# A minibinder against Wohlfahrtiimonas NADH dehydrogenase [ubiquinone] 1 alpha subcomplex assembly factor 3

Target sequence: MIEHDDSQNVGTSNLRKEDPGYLAIKRYDDAGFTLTDDAHYVGSIVLYKNDVYDTLAPTDFTQLTDKHFRSWCSLKPEMILIGTGDKHHFLSPEHMAYFYTQGIGIETMRTDSACRTYSVIAGEMRNALVVLFPAQG

Starting minibinder: NLLYVVYMAMQTSKFLLRRALRAQGISGLSDDDDDDDDIDEAELDEDTRYMYRRHAQLKREMRRLRREEAAQQQ

The predicted pose of the binder on its target:
């Protein structure tokens, strides 16, 4: 039985090579975020089109400002997901309207839910942007 | 303006819910906003259940706003 082929892993490496996919969250826990490229981040991050931004979000959800919202909109996403930390926090109706009137879908949820949800949609929607606030920031 | 914002939010939640249901192998989501869904909430995982409830809330809000619009035309 020959297990060696042109990959480093039995049965999976060609999929990673042939399907570059969107960058997604592999692991989220008390140590932070580990992404599918194995990079690790401790603080808040924004993922969009296989890029990671650590300057487009504040330390926690309650510190979001209009400048942050404008910076996300400038990237022209079709949809924004926000992981708000350990508890689900909501945007004001005015902030929700800001995004929807520009044709940008937006939803908030706990960060663990946002990680899983983004992993579900990233392969189908290339212009999805996720903002992740860690537990205890 | 409010009606449009709620409509867009409802469509966003529908998109997310449809994808979450497909990932669980669950069908029964109605394409018609006025029809009942054939979905047992107890069978949904936590993320999908949140999206289901969010979408249902937005559908109810949409119906409420349209009733208010119709009453204002009298």
């Amino acid at each position: 039985m020959i297990e060696h082929d042109d990959s480093q892993n039995v049965g999976t490496s060609n999929l990673r090579k042939e399907d570059p996919g969107y960058l997604a969250i592999k692991r989220y826990d008390d140590a932070g975020f580990t992404l599918t490229d194995d990079a690790h981040y401790v603080g808040s991050i924004v993922l969009y089109k296989n890029d990671v931004y650590d300057t487009l979000a504040p330390t926690d959800f309650t510190q979001l400002t209009d400048k942050h919202f404008r910076s996300w909109c400038s990237l022209k996403p079709e949809m924004i997901l926000i992981g708000t930390g350990d508890k689900h926090h909501f945007l004001s109706p005015e902030h929700m309207a800001y995004f929807y009137t520009q044709g940008i879908g937006i939803e908030t949820m706990r960060t663990d839910s946002a990680c899983r949800t983004y992993s579900v949609i990233a392969g189908e929607m290339r212009n999805a942007l996720v903002v992740l606030f860690p537990a205890q920031g | 303006n409010l009606l449009y914002v709620v409509y867009m939010a409802m469509q966003t939640s529908k998109f997310l819910l449809r994808r979450a249901l497909r990932a669980q192998g669950i069908s029964g989501l109605s394409d018609d906003d006025d029809d009942d869904d054939d979905i047992d909430e107890a069978e949904l995982d936590e993320d999908t259940r949140y999206m289901y409830r969010r979408h249902a809330q937005l559908k109810r809000e949409m119906r409420r706003l349209r009733r208010e619009e119709a009453a204002q035309q009298q």

All structures and changes in binding described here are computational predictions, not laboratory measurements.

## Helix 1 along target M79 and Y100

The first mutant carries F15→V in the binder's helix 1, and its predicted binding is weaker than that of the starting design, which serves as the reference until a mutant outperforms it. F15 lies against target M79 and M125, whereas valine reaches only M79. Methionines pack well around aromatic rings, so the smaller side chain probably leaves useful nonpolar surface uncovered.

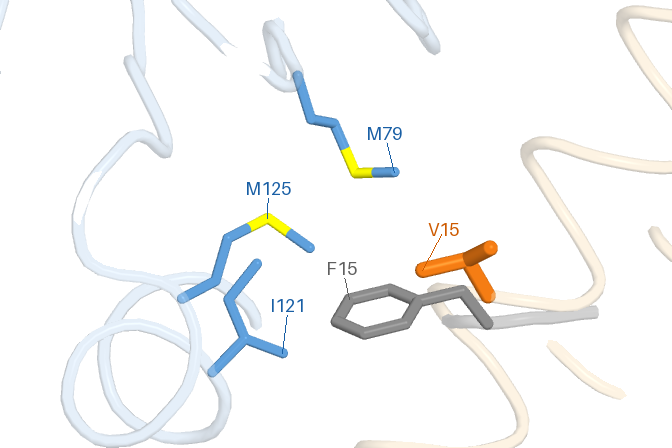
F15→V, with the old side chain in gray, the new one in orange and target M79, I121 and M125 in blue. Dashes in these pictures mark polar contacts in a single prediction; the description keeps to bonds found in a majority of the models.

A9→I, earlier in the same helix, underperforms by a wide margin in silico. A9 sits against target Y100, but the mutant cannot be placed reliably on the target, so there are no new contacts to read. Isoleucine branches right beside the backbone, a shape that may be hard to fit here.

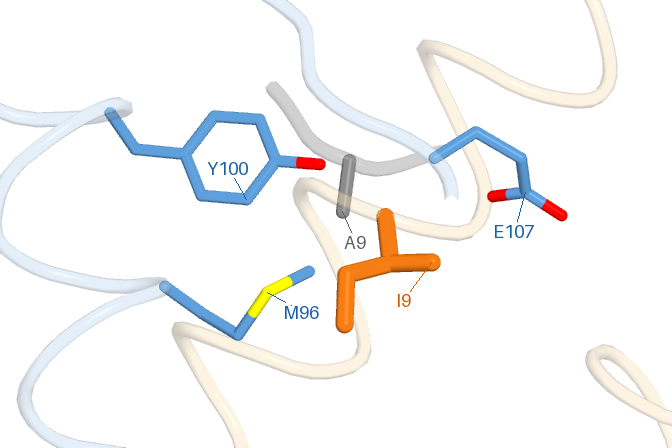
A9→I beside target M96, Y100 and E107.

With Y4→M/A9→R, both in helix 1, predicted binding is weaker. Y4 only grazes target Y100 and T101, and methionine finds no lasting contact. R9 keeps the contact with target Y100, reaches M96 and forms a salt bridge with E107. An added charge pair is thus no guarantee of improvement, although the loss cannot be assigned to either mutation alone.

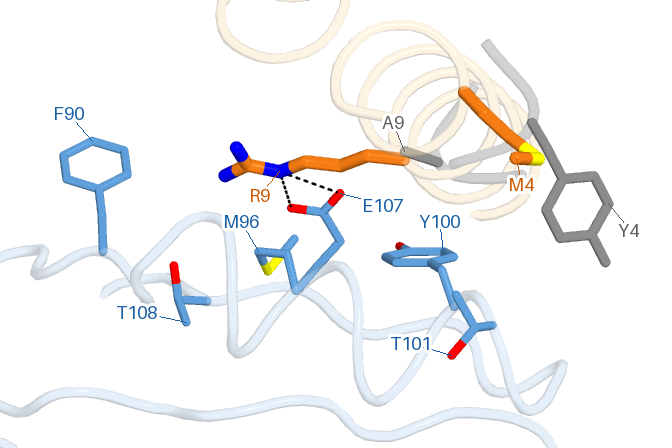
Y4→M/A9→R among target residues including M96, Y100, T101 and E107.

V5→A makes predicted binding much weaker. In the reference, this helix 1 valine rests on target A97 and Y100; with alanine, no dependable arrangement of the complex emerges. The methyl groups that are removed probably fill space that helps seat this end of the helix.

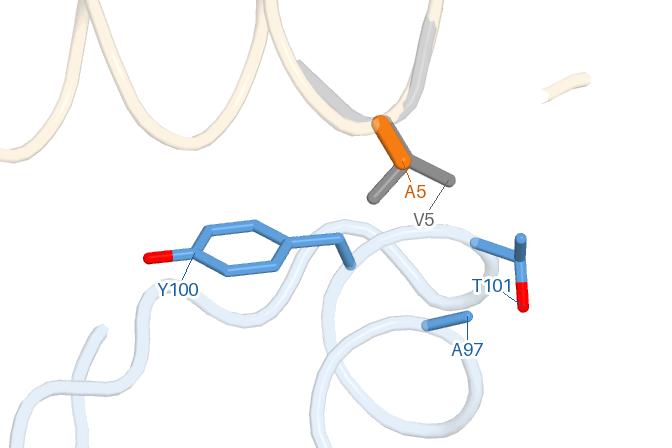
V5→A laid onto the earlier design's pose, with target A97, Y100 and T101.

One turn along, M8→N underperforms the reference in silico. Both side chains touch target Y100, and binder Y4 even gains packing and a backbone hydrogen bond there. However, binder T12 loses target M79, and binder L16 loses target I121. A short polar amide is probably a poorer partner for the tyrosine ring than flexible, nonpolar methionine.

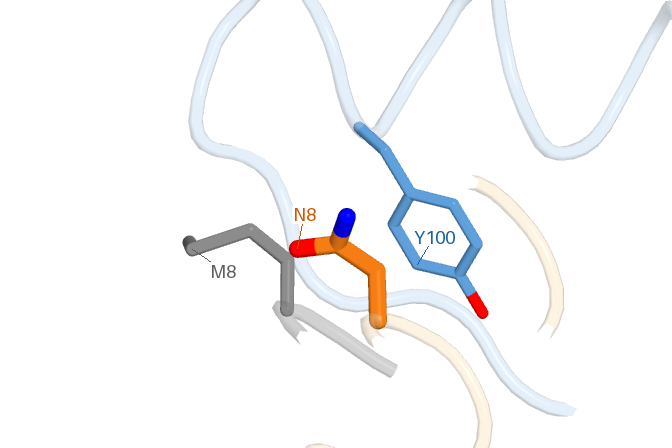
M8→N next to target Y100.

## Helix 2 along target H88, R110 and R116

In the binder's helix 2, D47→Q gives far weaker predicted binding. D47 nestles against target S113 and R116, forming a hydrogen bond with the serine and a salt bridge with the arginine. The mutant's placement is too uncertain to interpret, but glutamine is longer and neutral, so the lost charge pairing is a plausible cause. The starting design remains the reference.

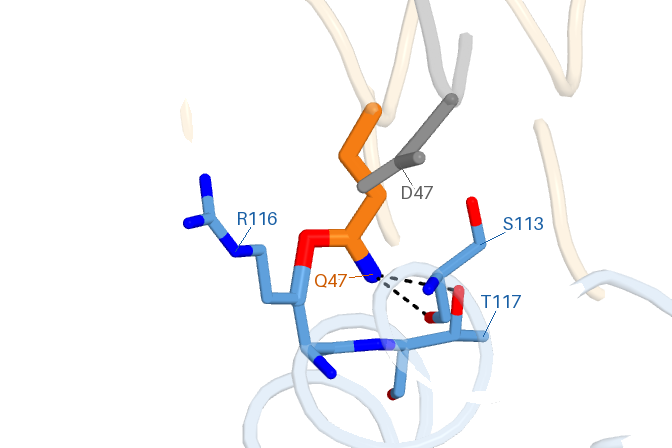
D47→Q with target S113, R116 and T117.

The double mutant D35→A/Y50→W outperforms the reference in silico. Binder position 35 lies in a loop and has no persistent target contact with either side chain. In helix 2, Y50 leans on target H88, while W50 touches both H88 and E107; elsewhere, binder T12 loses target M79. The broader ring may cover the target better, but neither mutation is tested alone. Both are carried forward in the new reference.

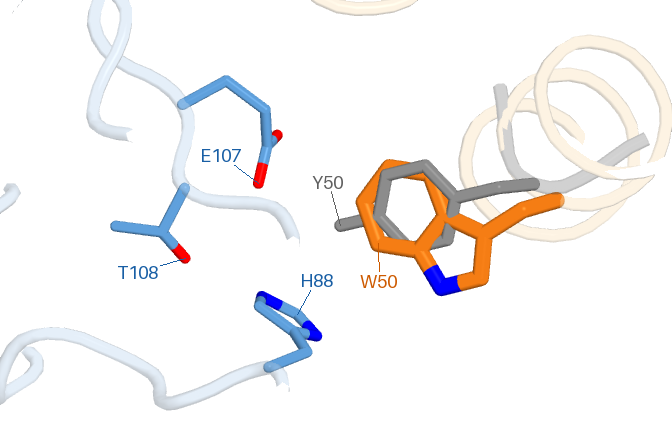
Y50→W near target H88, E107 and T108.

E46→D, also in helix 2, leaves predicted binding about the same. E46 forms a salt bridge with R110 in a target loop, and the shorter aspartate no longer holds any target residue. Binder F15 meanwhile gains contact with target I121. The bridge appears dispensable, but with no improvement the reference keeps E46.

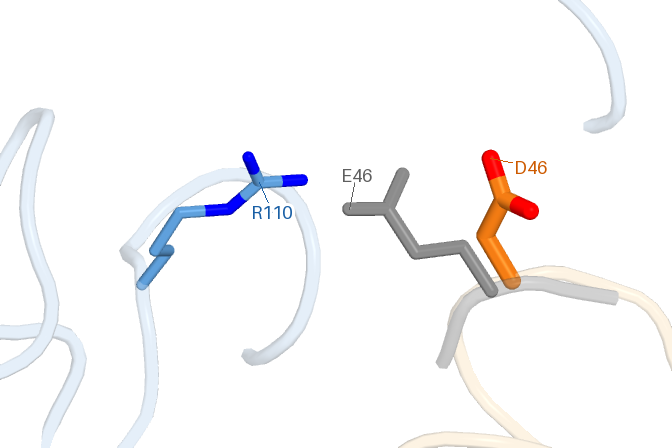
E46→D and target R110.

## Positions facing the target's helices and the R110 loop

Predicted binding is stronger with A20→L in helix 1. Alanine makes no consistent contact, whereas leucine reaches T117 on a target helix, and binder M51 gives up its own contact with that threonine. Leucine suits a helical backbone and probably fills this part of the interface more snugly. This mutant becomes the reference.

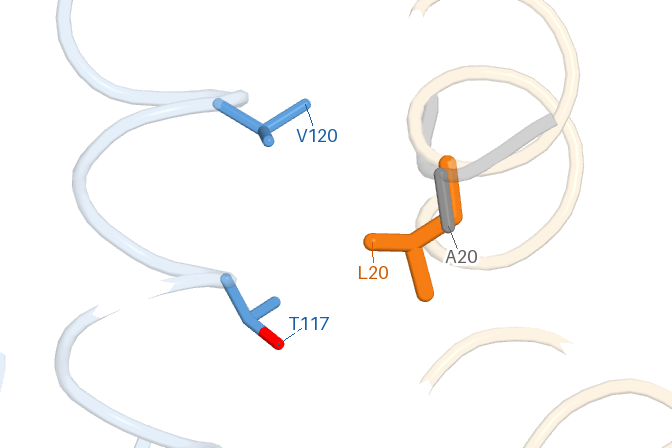
A20→L with target T117 and V120.

A9→E performs on a par with the reference in silico. Glutamate keeps alanine's contact with target Y100 and adds M96. Binder T12 now packs against Y100 and hydrogen-bonds to it, while binder V5 loses touch with it. Since a longer side chain is tolerated here, size alone is unlikely to explain the isoleucine result. Shape may matter more, though the reference has changed between the two tests. A9 stays.

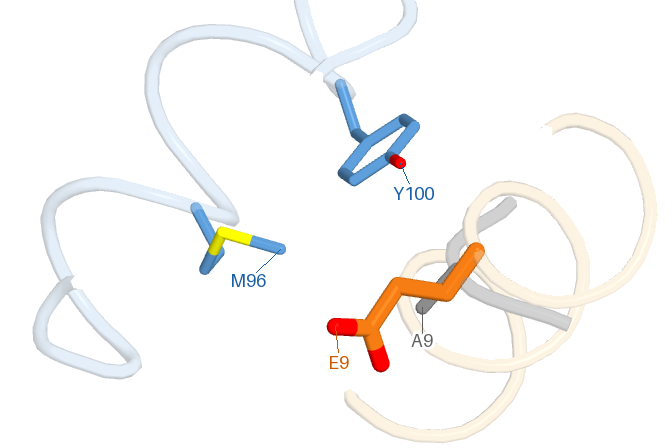
A9→E beside target M96 and Y100.

F15→K/D47→G alters both binder helices and underperforms heavily in silico. Lysine retains the contact with target M79 but not M125. Glycine merely brushes target S113, losing the hydrogen bond there and the salt bridge to R116. Binder L16 also loses target I121, while binder T12 gains target I106. Both positions are sensitive to other single mutations, so each may contribute, and glycine may also loosen helix 2.

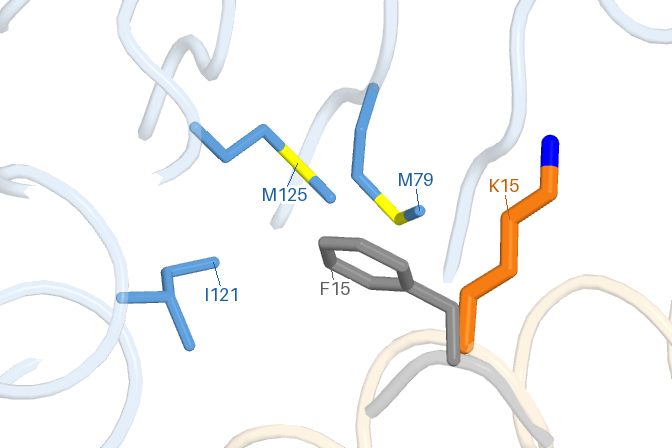
F15→K with target M79, I121 and M125.

With E46→A, predicted binding is essentially unchanged. Alanine gives up the salt bridge to target R110 and makes no stable contact in its place. Together with the aspartate mutant, this suggests that neither glutamate's reach nor its charge matters much here. The mutation is not carried forward.

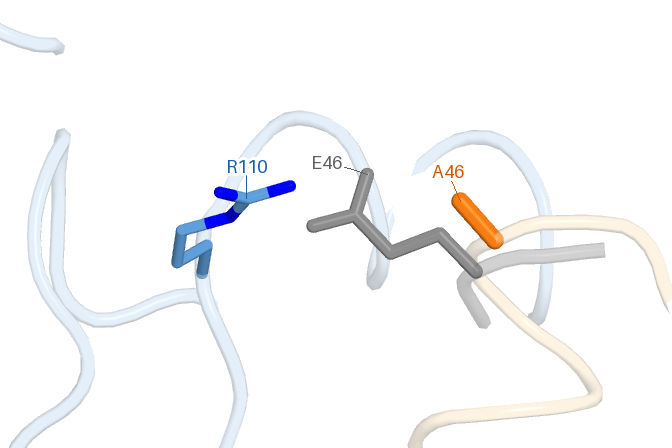
E46→A and target R110.

R19→T, in helix 1, roughly matches the reference in silico. Arginine lies on target I121 and pairs with E124; threonine instead touches T117 and V120. Binder L16 and A23 lose target I121 and V120, respectively, while binder W50 gains target F90. Binder D47 trades its hydrogen bond to target S113 for a salt bridge with R110, but also approaches the like-charged D112. These gains and losses may cancel, and the reference keeps R19.

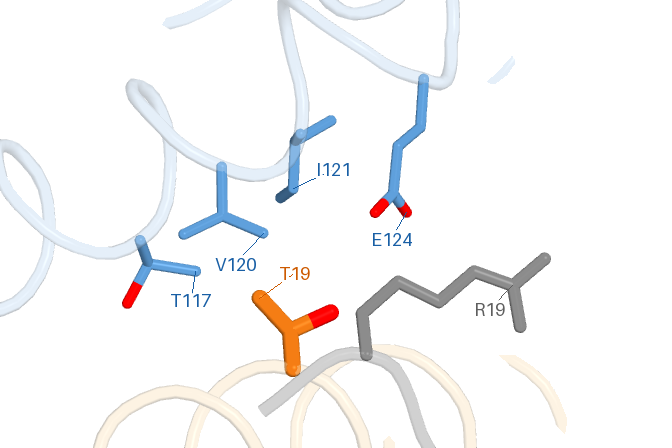
R19→T among target T117, V120, I121 and E124.

## The far end of helix 2

M62→V outperforms the reference in silico. Neither side chain at this binder position stays in contact with the target, so direct contacts do not explain the result. New packing appears elsewhere: binder V5 on target P93, binder W50 on target M109, and binder R54 on target F90. An indirect shift in how the helices sit is one possibility. V62 joins the reference.

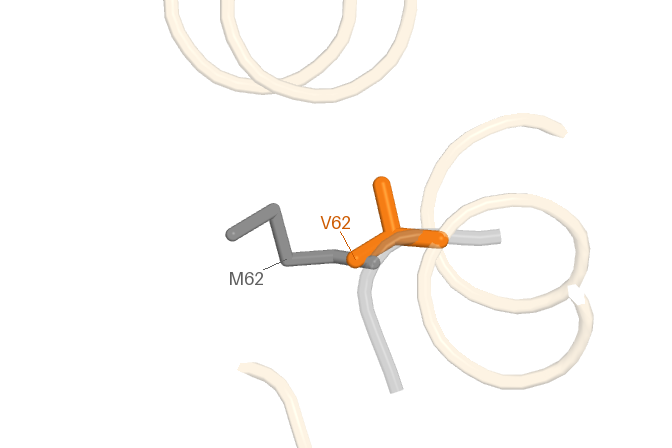
M62→V, with no target residue close enough to be drawn.

## Helix 1 over target Y100 and the strands

Predicted binding weakens with M8→V. Valine still touches target Y100, as methionine does, but binder Y4 loses its packing on target Y100 and T101 and its hydrogen bond to the Y100 backbone. Asparagine at position 8 also underperforms in silico while gaining Y4 contacts, so the shared cause is more likely the loss of methionine's long, flexible side chain. M8 is retained.

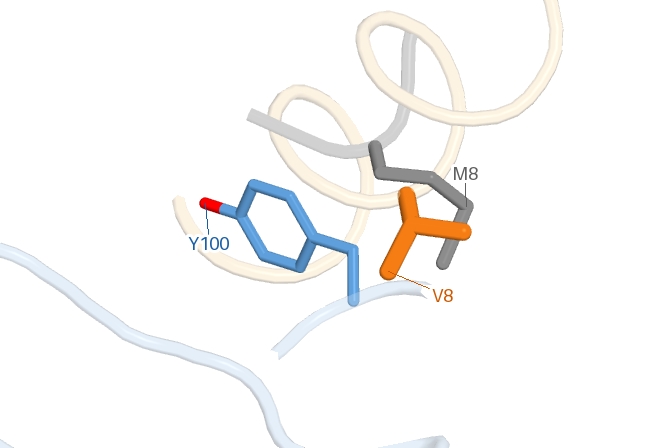
M8→V next to target Y100.

Y4→F/L16→F brings no appreciable change in predicted binding. F4 still rests on target Y100 and T101 but lacks the hydroxyl for the backbone hydrogen bond. F16 keeps leucine's contacts with target M79, L81, E107 and I121, and adds T117. Binder T12 gains target I106 and binder M51 gains target E107, while binder V5 loses target P93. The mutations may each be neutral or may offset one another, and neither is kept.

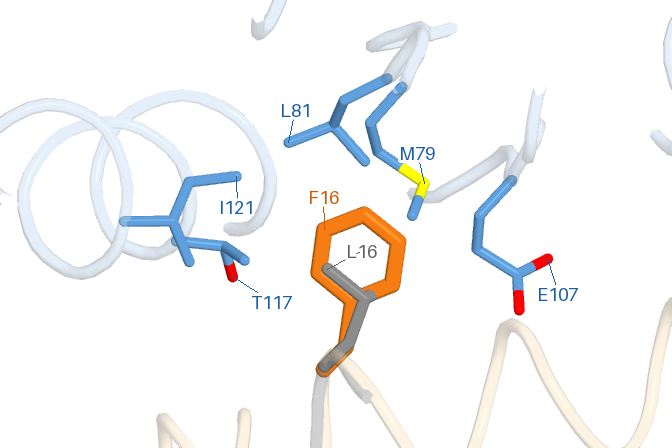
L16→F among target M79, L81, E107, T117 and I121.

## The interface as a whole

The best design of the series carries A20→L/D35→A/Y50→W/M62→V. Its predicted binding is much stronger than that of the starting design, and its interface is modelled with confidence.

Final sequence: NLLYVVYMAMQTSKFLLRRLLRAQGISGLSDDDDADDDIDEAELDEDTRWMYRRHAQLKREVRRLRREEAAQQQ

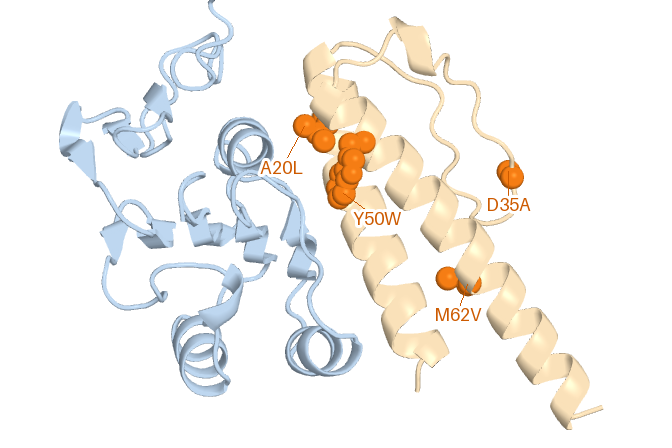
The whole final complex, with the target in pale blue, the binder in pale orange and the side chains that differ from the start as orange spheres.

The predictions favor a largely nonpolar face on helix 1. At one end, binder Y4, V5, M8 and A9 gather around target Y100, with valine preferred to alanine at position 5 and a long, flexible methionine preferred at 8. In the middle, binder T12, F15 and L16 cover the target's strands around M79, and an aromatic ring does best among the residues tried at 15. Farther along, a leucine at 20 reaches target T117 and V120.

On helix 2, the predictions favor a short acidic side chain at 47, facing target S113 and R116. Tryptophan at 50 lies on target H88 and M109 in the final model, though its benefit is seen only together with D35→A. Valine at 62 is favored without touching the target. Salt bridges appear unequal in value: those from binder E46 and R19 can be given up with little predicted change, while those from binder R22 to target E124 and binder R54 to target E107 are untested.

For strong predicted binding, the changes to avoid are smaller side chains at binder positions 5, 8 and 15, isoleucine at 9, and the loss of aspartate at 47.